Substitutions in a minibinder against thioredoxin

The target is thioredoxin from Ichthyobacterium seriolicida.

Target sequence: MDKSFTDIPYKTIDISKNEDLIEKFNIKKIPTVVITKGEEEINRCGIKSAIDFELWLNENIPTSSIDNVVNF

Starting binder sequence: SMKKSEVLKKLAELKERGLKVAGGEDLENFLMFVNALQALIKVSEQKKADPDVEVHFVFSKSEKTKEIFDEAEKLMAA

Every structure and every effect on binding described here is computed rather than measured.

What does Val58→Ile do in the binder's strand? The candidate ranks about level with the starting design, which remains the current lead. Valine touches target Ile13, Ile27 and Thr32. The longer isoleucine trades the Thr32 packing for target Ile15 and Phe25 while keeping the backbone hydrogen bond to Thr32, but this wider hydrophobic reach brings no clear gain.

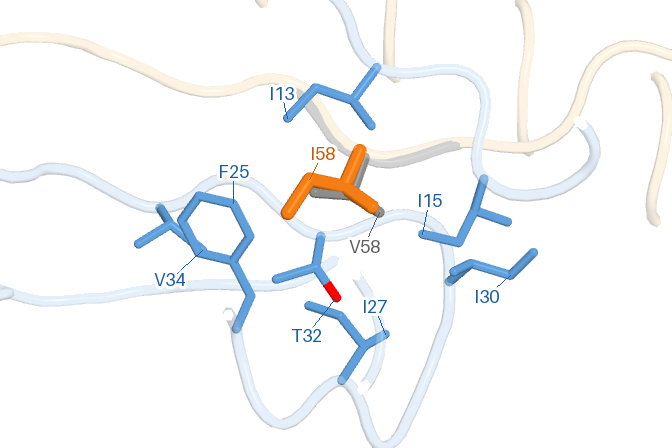
Binder Val58→Ile, with the old side chain gray, the new one orange, and target residues including Ile13, Ile15, Phe25 and Ile27 blue. In every panel, a dashed line is a polar contact in that particular model; the text goes by what most predictions agree on, which may be fewer bonds.

How does Asn35→Ser fare in the binder's second helix? The ranking hardly moves. Asparagine hydrogen-bonds to the backbone of target Lys48 and lies against Ser49, Ala50 and Phe53. The shorter serine keeps only Ala50, suggesting that the other contacts are dispensable.

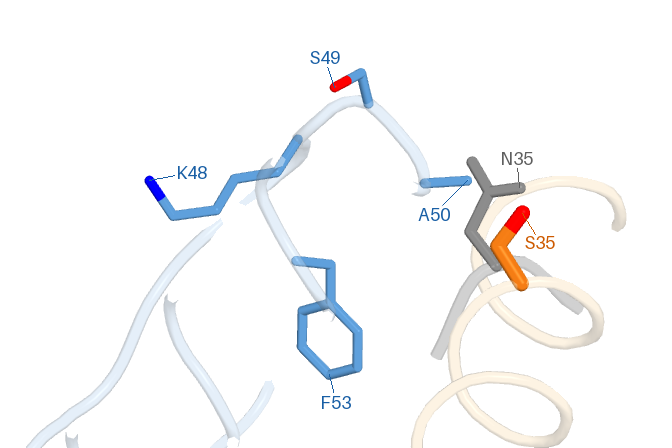
Binder Asn35→Ser beside target Lys48, Ser49, Ala50 and Phe53.

And with a charge there, Asn35→Asp? This too ties with the current lead. Aspartate resembles asparagine in size but lacks its donor group, and it loses the bond to target Lys48, retaining just the Ala50 contact.

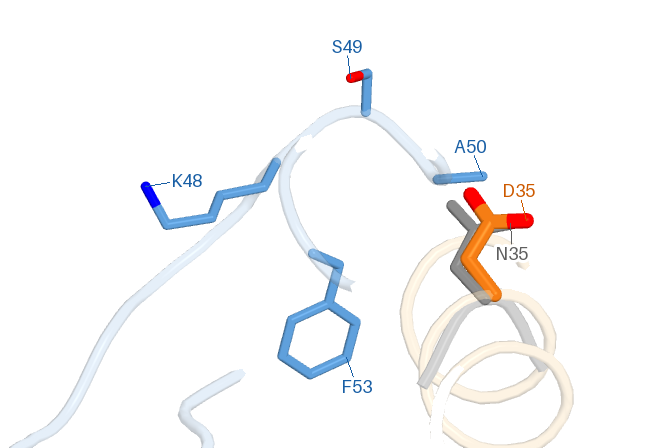
Binder Asn35→Asp beside target Lys48, Ser49, Ala50 and Phe53.

What follows from Lys42→Tyr, Val43→Tyr and Val58→Tyr together? Predicted stability is about the same. On the second helix, binder position 42 still touches target Glu54, while position 43 exchanges Glu54 for Ile61. In the strand, binder Tyr58 adds target Ile15, Phe25 and Val34 but stops packing against Thr32. The rings appear to fit without adding an advantage.

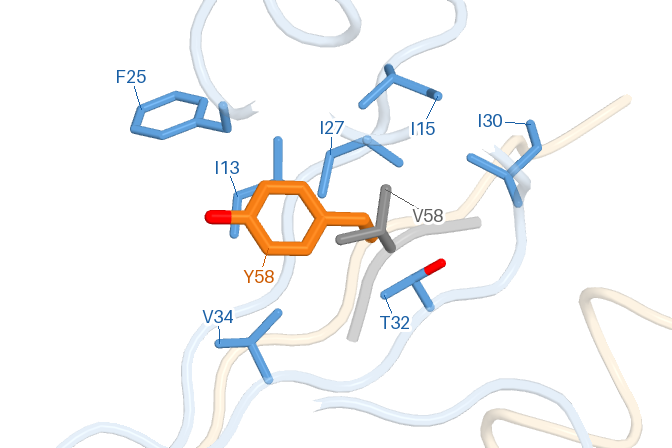
Binder Val58→Tyr among target Ile13, Ile15, Phe25, Ile27 and Val34.

What about Met2→Phe, Val43→Met and Lys47→Glu? This set is predicted to destabilize the complex and is dropped. Binder Phe2 stays against target Phe5, and Met43 trades target Glu54 for Ile61. In the loop after the second helix, Glu47 gives up lysine's hydrogen bonds to the target backbone at Asn58 and Ile61 and bonds to Thr63 instead. Glutamate cannot donate to backbone carbonyls, which may contribute, though no substitution is tested alone.

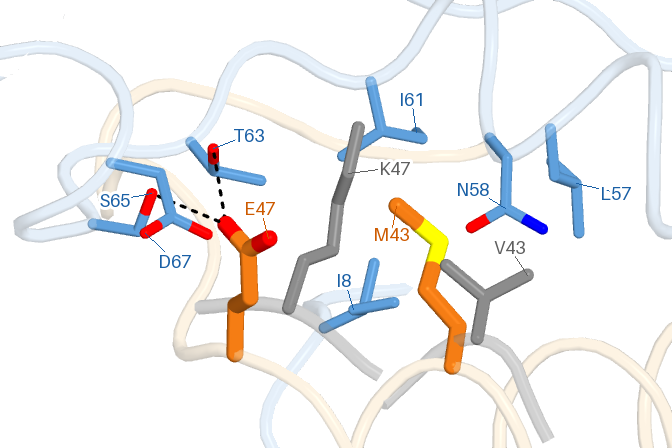
Binder Val43→Met and Lys47→Glu near target Ile8, Asn58, Ile61 and Thr63.

Where do Leu40→Met, Asp52→Asn and Phe57→Asn leave the design? It ranks about where it was. In the binder's helix, Met40 loses target Leu57, and in its strand, Asn57 loses the ring's contacts with target Tyr10 and Val33. Backbone bonds persist from binder position 52 to target Gly38, and from position 57 to target Lys11 and Ile13, which may explain the tolerance.

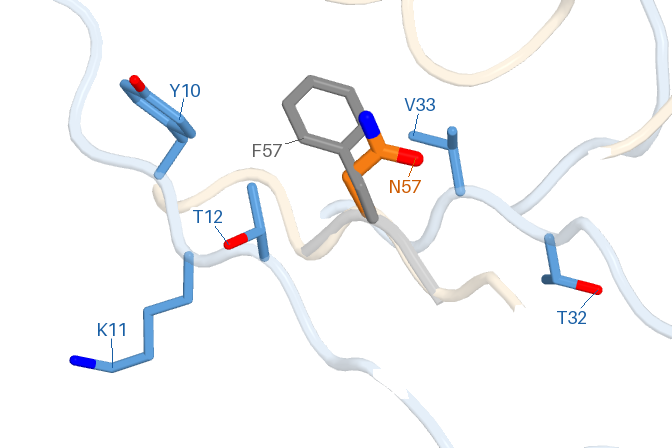
Binder Phe57→Asn with target Tyr10, Lys11, Thr12 and Val33.

Does Leu37→Ile, in the second helix, make a difference? By the score, hardly any. Both isomers rest against target Tyr10, so either branching pattern seems to suit that ring.

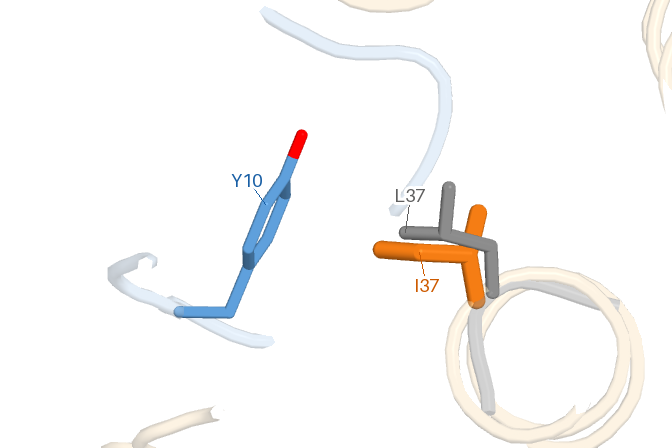
Binder Leu37→Ile next to target Tyr10.

What happens with Val7→Ala in the first helix? The candidate ranks alongside the current lead. Alanine is smaller but still reaches target Phe5, and binder Ser44 and Met76 gain contacts with that residue, perhaps compensating.

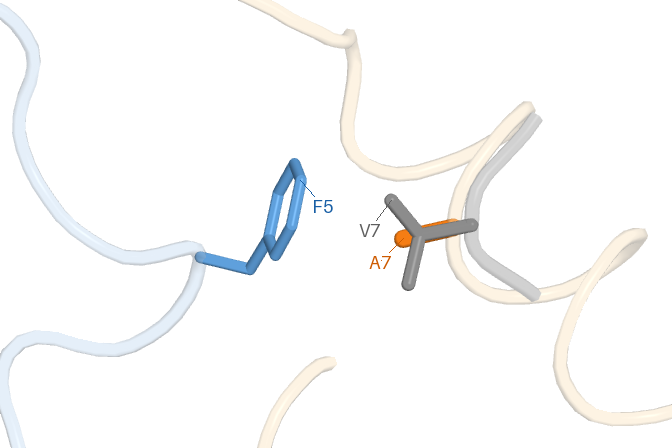
Binder Val7→Ala next to target Phe5.

How about Gln38→Ser in the second helix? Predicted stability is essentially unchanged. Both polar side chains only graze target Ala50, so there is apparently little to lose.

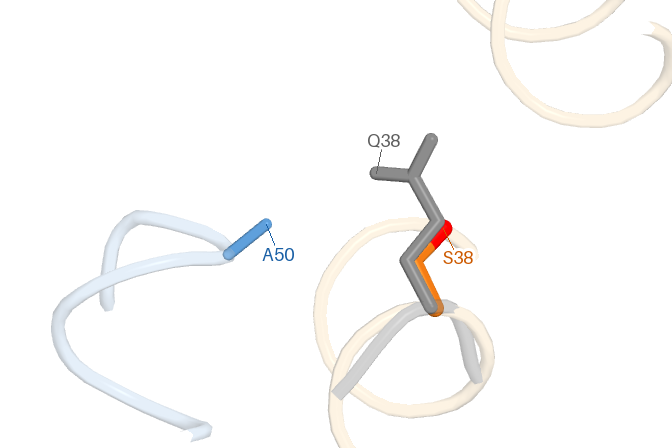
Binder Gln38→Ser near target Ala50.

What do Glu54→Gln, Val55→Tyr and Phe59→Leu do along the strand? Together they rank neither better nor worse. Binder Tyr55 reaches target Ile35 and Leu57, while Gln54 loses target Pro9 and Leu59 loses target Thr12 and Asp14. The backbone pairing holds, and the packing changes may cancel.

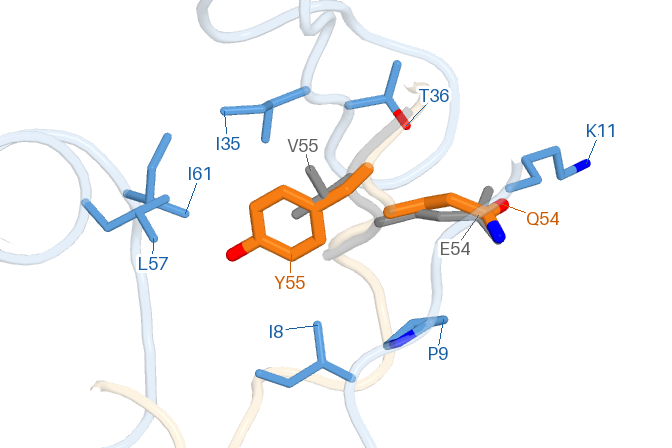
Binder Val55→Tyr and Glu54→Gln with target Pro9, Lys11, Ile35, Thr36 and Leu57.

How does the complex respond to Ser60→Asp, just past the strand? The ranking stays much the same. Aspartate keeps the contact with target Ile15 but brings its negative charge close to target Asp14. Any repulsion seems small or offset elsewhere.

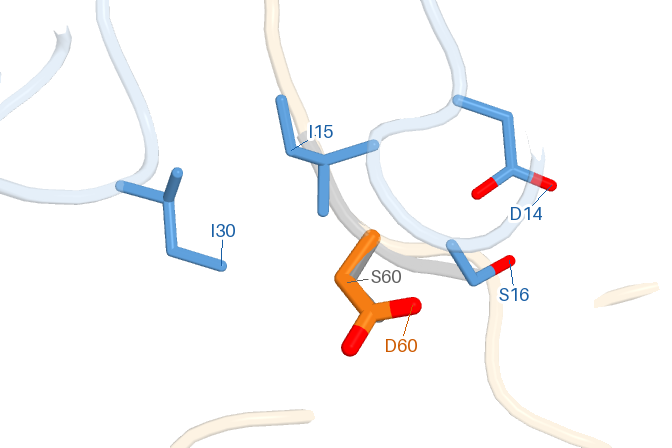
Binder Ser60→Asp near target Asp14, Ile15 and Ser16.

What comes of Leu37→Arg, Leu40→Trp and His56→Asn? The candidate is far inferior by the score and is discarded. Binder Arg37 scarcely reaches target Tyr10. Bulky Trp40 loses that tyrosine too, along with its contacts to target Thr6, though it gains Ile61. In the strand, Asn56 gains target Lys11 and Ile13 but loses Phe25, and binder Met2, Lys4 and Val7 all leave target Phe5. Poorer cover of these aromatic rings is a plausible cause, but no single substitution can be blamed.

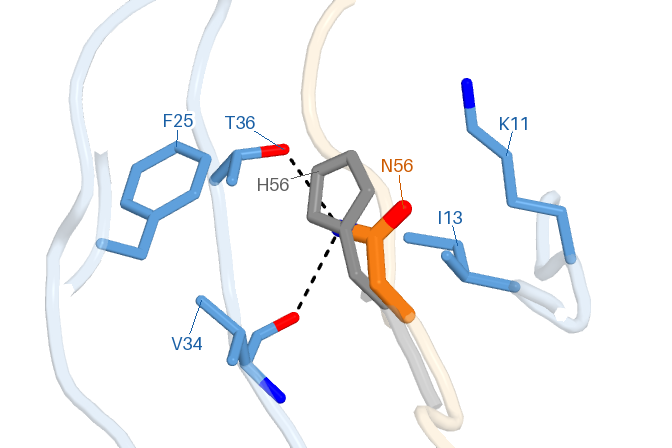
Binder His56→Asn among target Lys11, Ile13, Phe25, Val34 and Thr36.

Does removing a hydroxyl with Ser60→Ala matter? The result is a tie, so the starting design is still the current lead. Alanine touches target Ile15 as serine does, suggesting that this loop position needs no polar group.

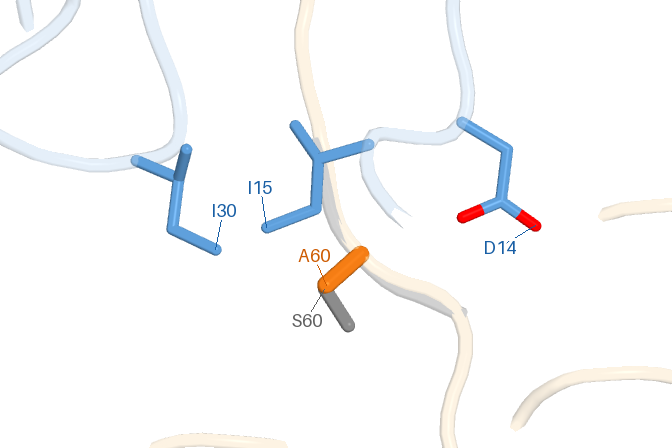
Binder Ser60→Ala near target Asp14, Ile15 and Ile30.

What does Phe57→Ile do in the strand? It is predicted to stabilize the complex, and the candidate becomes the current lead. Isoleucine keeps the backbone bonds to target Lys11 and Ile13 yet loses the ring's packing against Tyr10, Thr12 and Val33, so its contacts do not explain the gain. One possibility is that a beta-branched residue favors the strand shape, a property missing from the asparagine tried earlier.

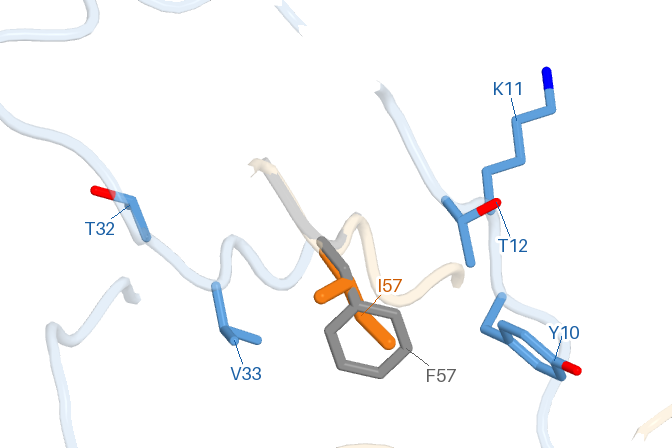
Binder Phe57→Ile with target Tyr10, Lys11, Thr12 and Val33.

With binder Ile57 carried forward, what do Lys10→Ala, Gln46→Arg and Lys64→Ala do? They leave the ranking about even and are not kept. Neither binder position 10 nor 64 has a lasting target contact, before or after. At the end of the second helix, Arg46 replaces hydrogen bonds to target Glu54 and Asn58 with a salt bridge to Glu54, apparently a fair trade.

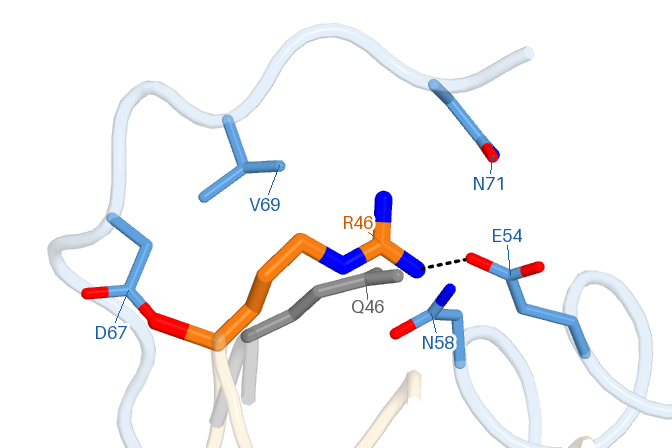
Binder Gln46→Arg near target Glu54 and Asn58.

How do Leu40→Ile, Val58→Ile and Phe69→Ile fare? This candidate is superior by the score and becomes the current lead. Binder Ile40 keeps target Ile8 and Tyr10, loses Leu57, and touches Thr6 in place of hydrogen-bonding to it. Binder Ile58 adds hydrophobic contact with target Phe25 and Ile27, while position 69, in the third helix, stays off the interface. The fuller packing may help, but Val58→Ile alone makes no clear difference in the starting design, so the credit belongs to the set.

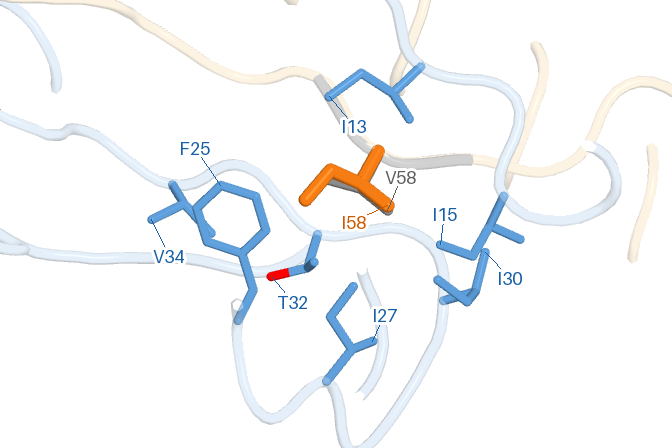
Binder Val58→Ile among target Ile13, Ile15, Phe25 and Ile27.

What is the effect of Glu28→Arg, Ser60→Arg and Glu73→Arg? The candidate ranks level with the current lead, which stays. Binder Arg28 loosens the contact with target Ile47, while Arg60 settles against target Ile15, which serine only brushes in the current lead. Binder Arg73 keeps a hydrogen bond to target Thr12 and adds a bond to its backbone. These long, charged side chains seem to rearrange contacts without net benefit.

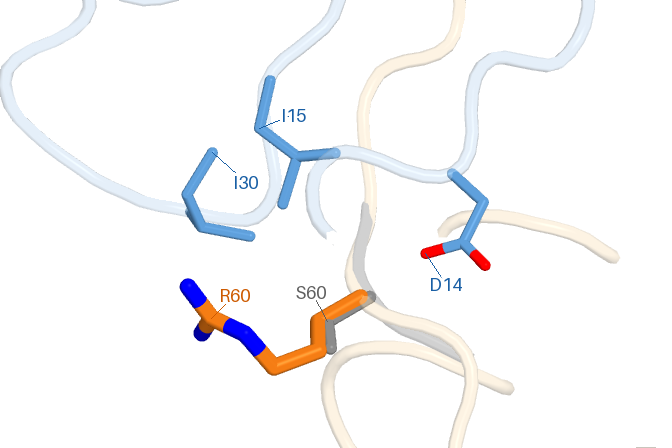
Binder Ser60→Arg near target Asp14, Ile15 and Ile30.

The best design overall carries Leu40→Ile, Phe57→Ile, Val58→Ile and Phe69→Ile. It ranks far better than the start, and its interface is predicted with confidence.

Final binder sequence: SMKKSEVLKKLAELKERGLKVAGGEDLENFLMFVNALQAIIKVSEQKKADPDVEVHIIFSKSEKTKEIIDEAEKLMAA

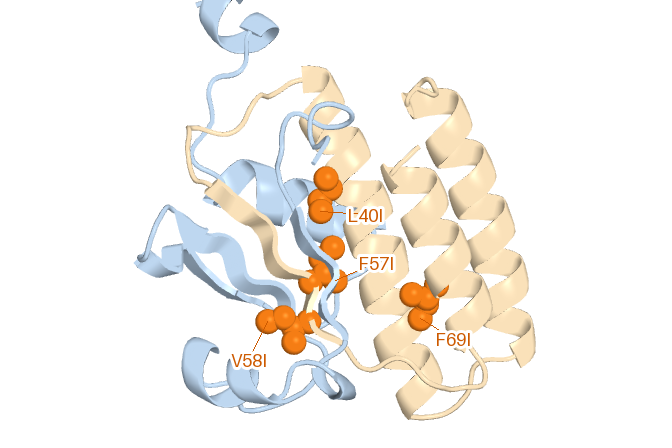
The whole final complex, with the target pale blue, the binder pale orange, and side chains that differ from the start as orange spheres.

So what does this target want from a binder? The predictions favor a strand at binder positions 54 to 59 that pairs its backbone with target Pro9, Lys11, Ile13 and Ile15 on one side and Thr32, Val34 and Thr36 on the other. Isoleucine at binder position 57 has the clearest support. Isoleucine at 58, facing target Ile13, Ile15, Phe25 and Ile27, and at 40, facing target Ile8 and Tyr10, is favored as part of a set with binder Ile69.

The favored design also keeps nonpolar side chains at binder positions 7 and 41 against target Phe5, at 37 against Tyr10, and at 32, 36 and 39 against Phe53, though most of these are never varied. It retains binder His56 beside target Phe25 and a hydrogen-bond donor, Lys47, near target Asn58. Binder positions 35, 38 and 60 tolerate the changes tried, and extra bulk or charge brings no predicted gain. The predictions argue against combining a charge at binder position 37 with tryptophan at 40 and asparagine at 56, and against reversing the charge at 47 alongside phenylalanine at 2 and methionine at 43.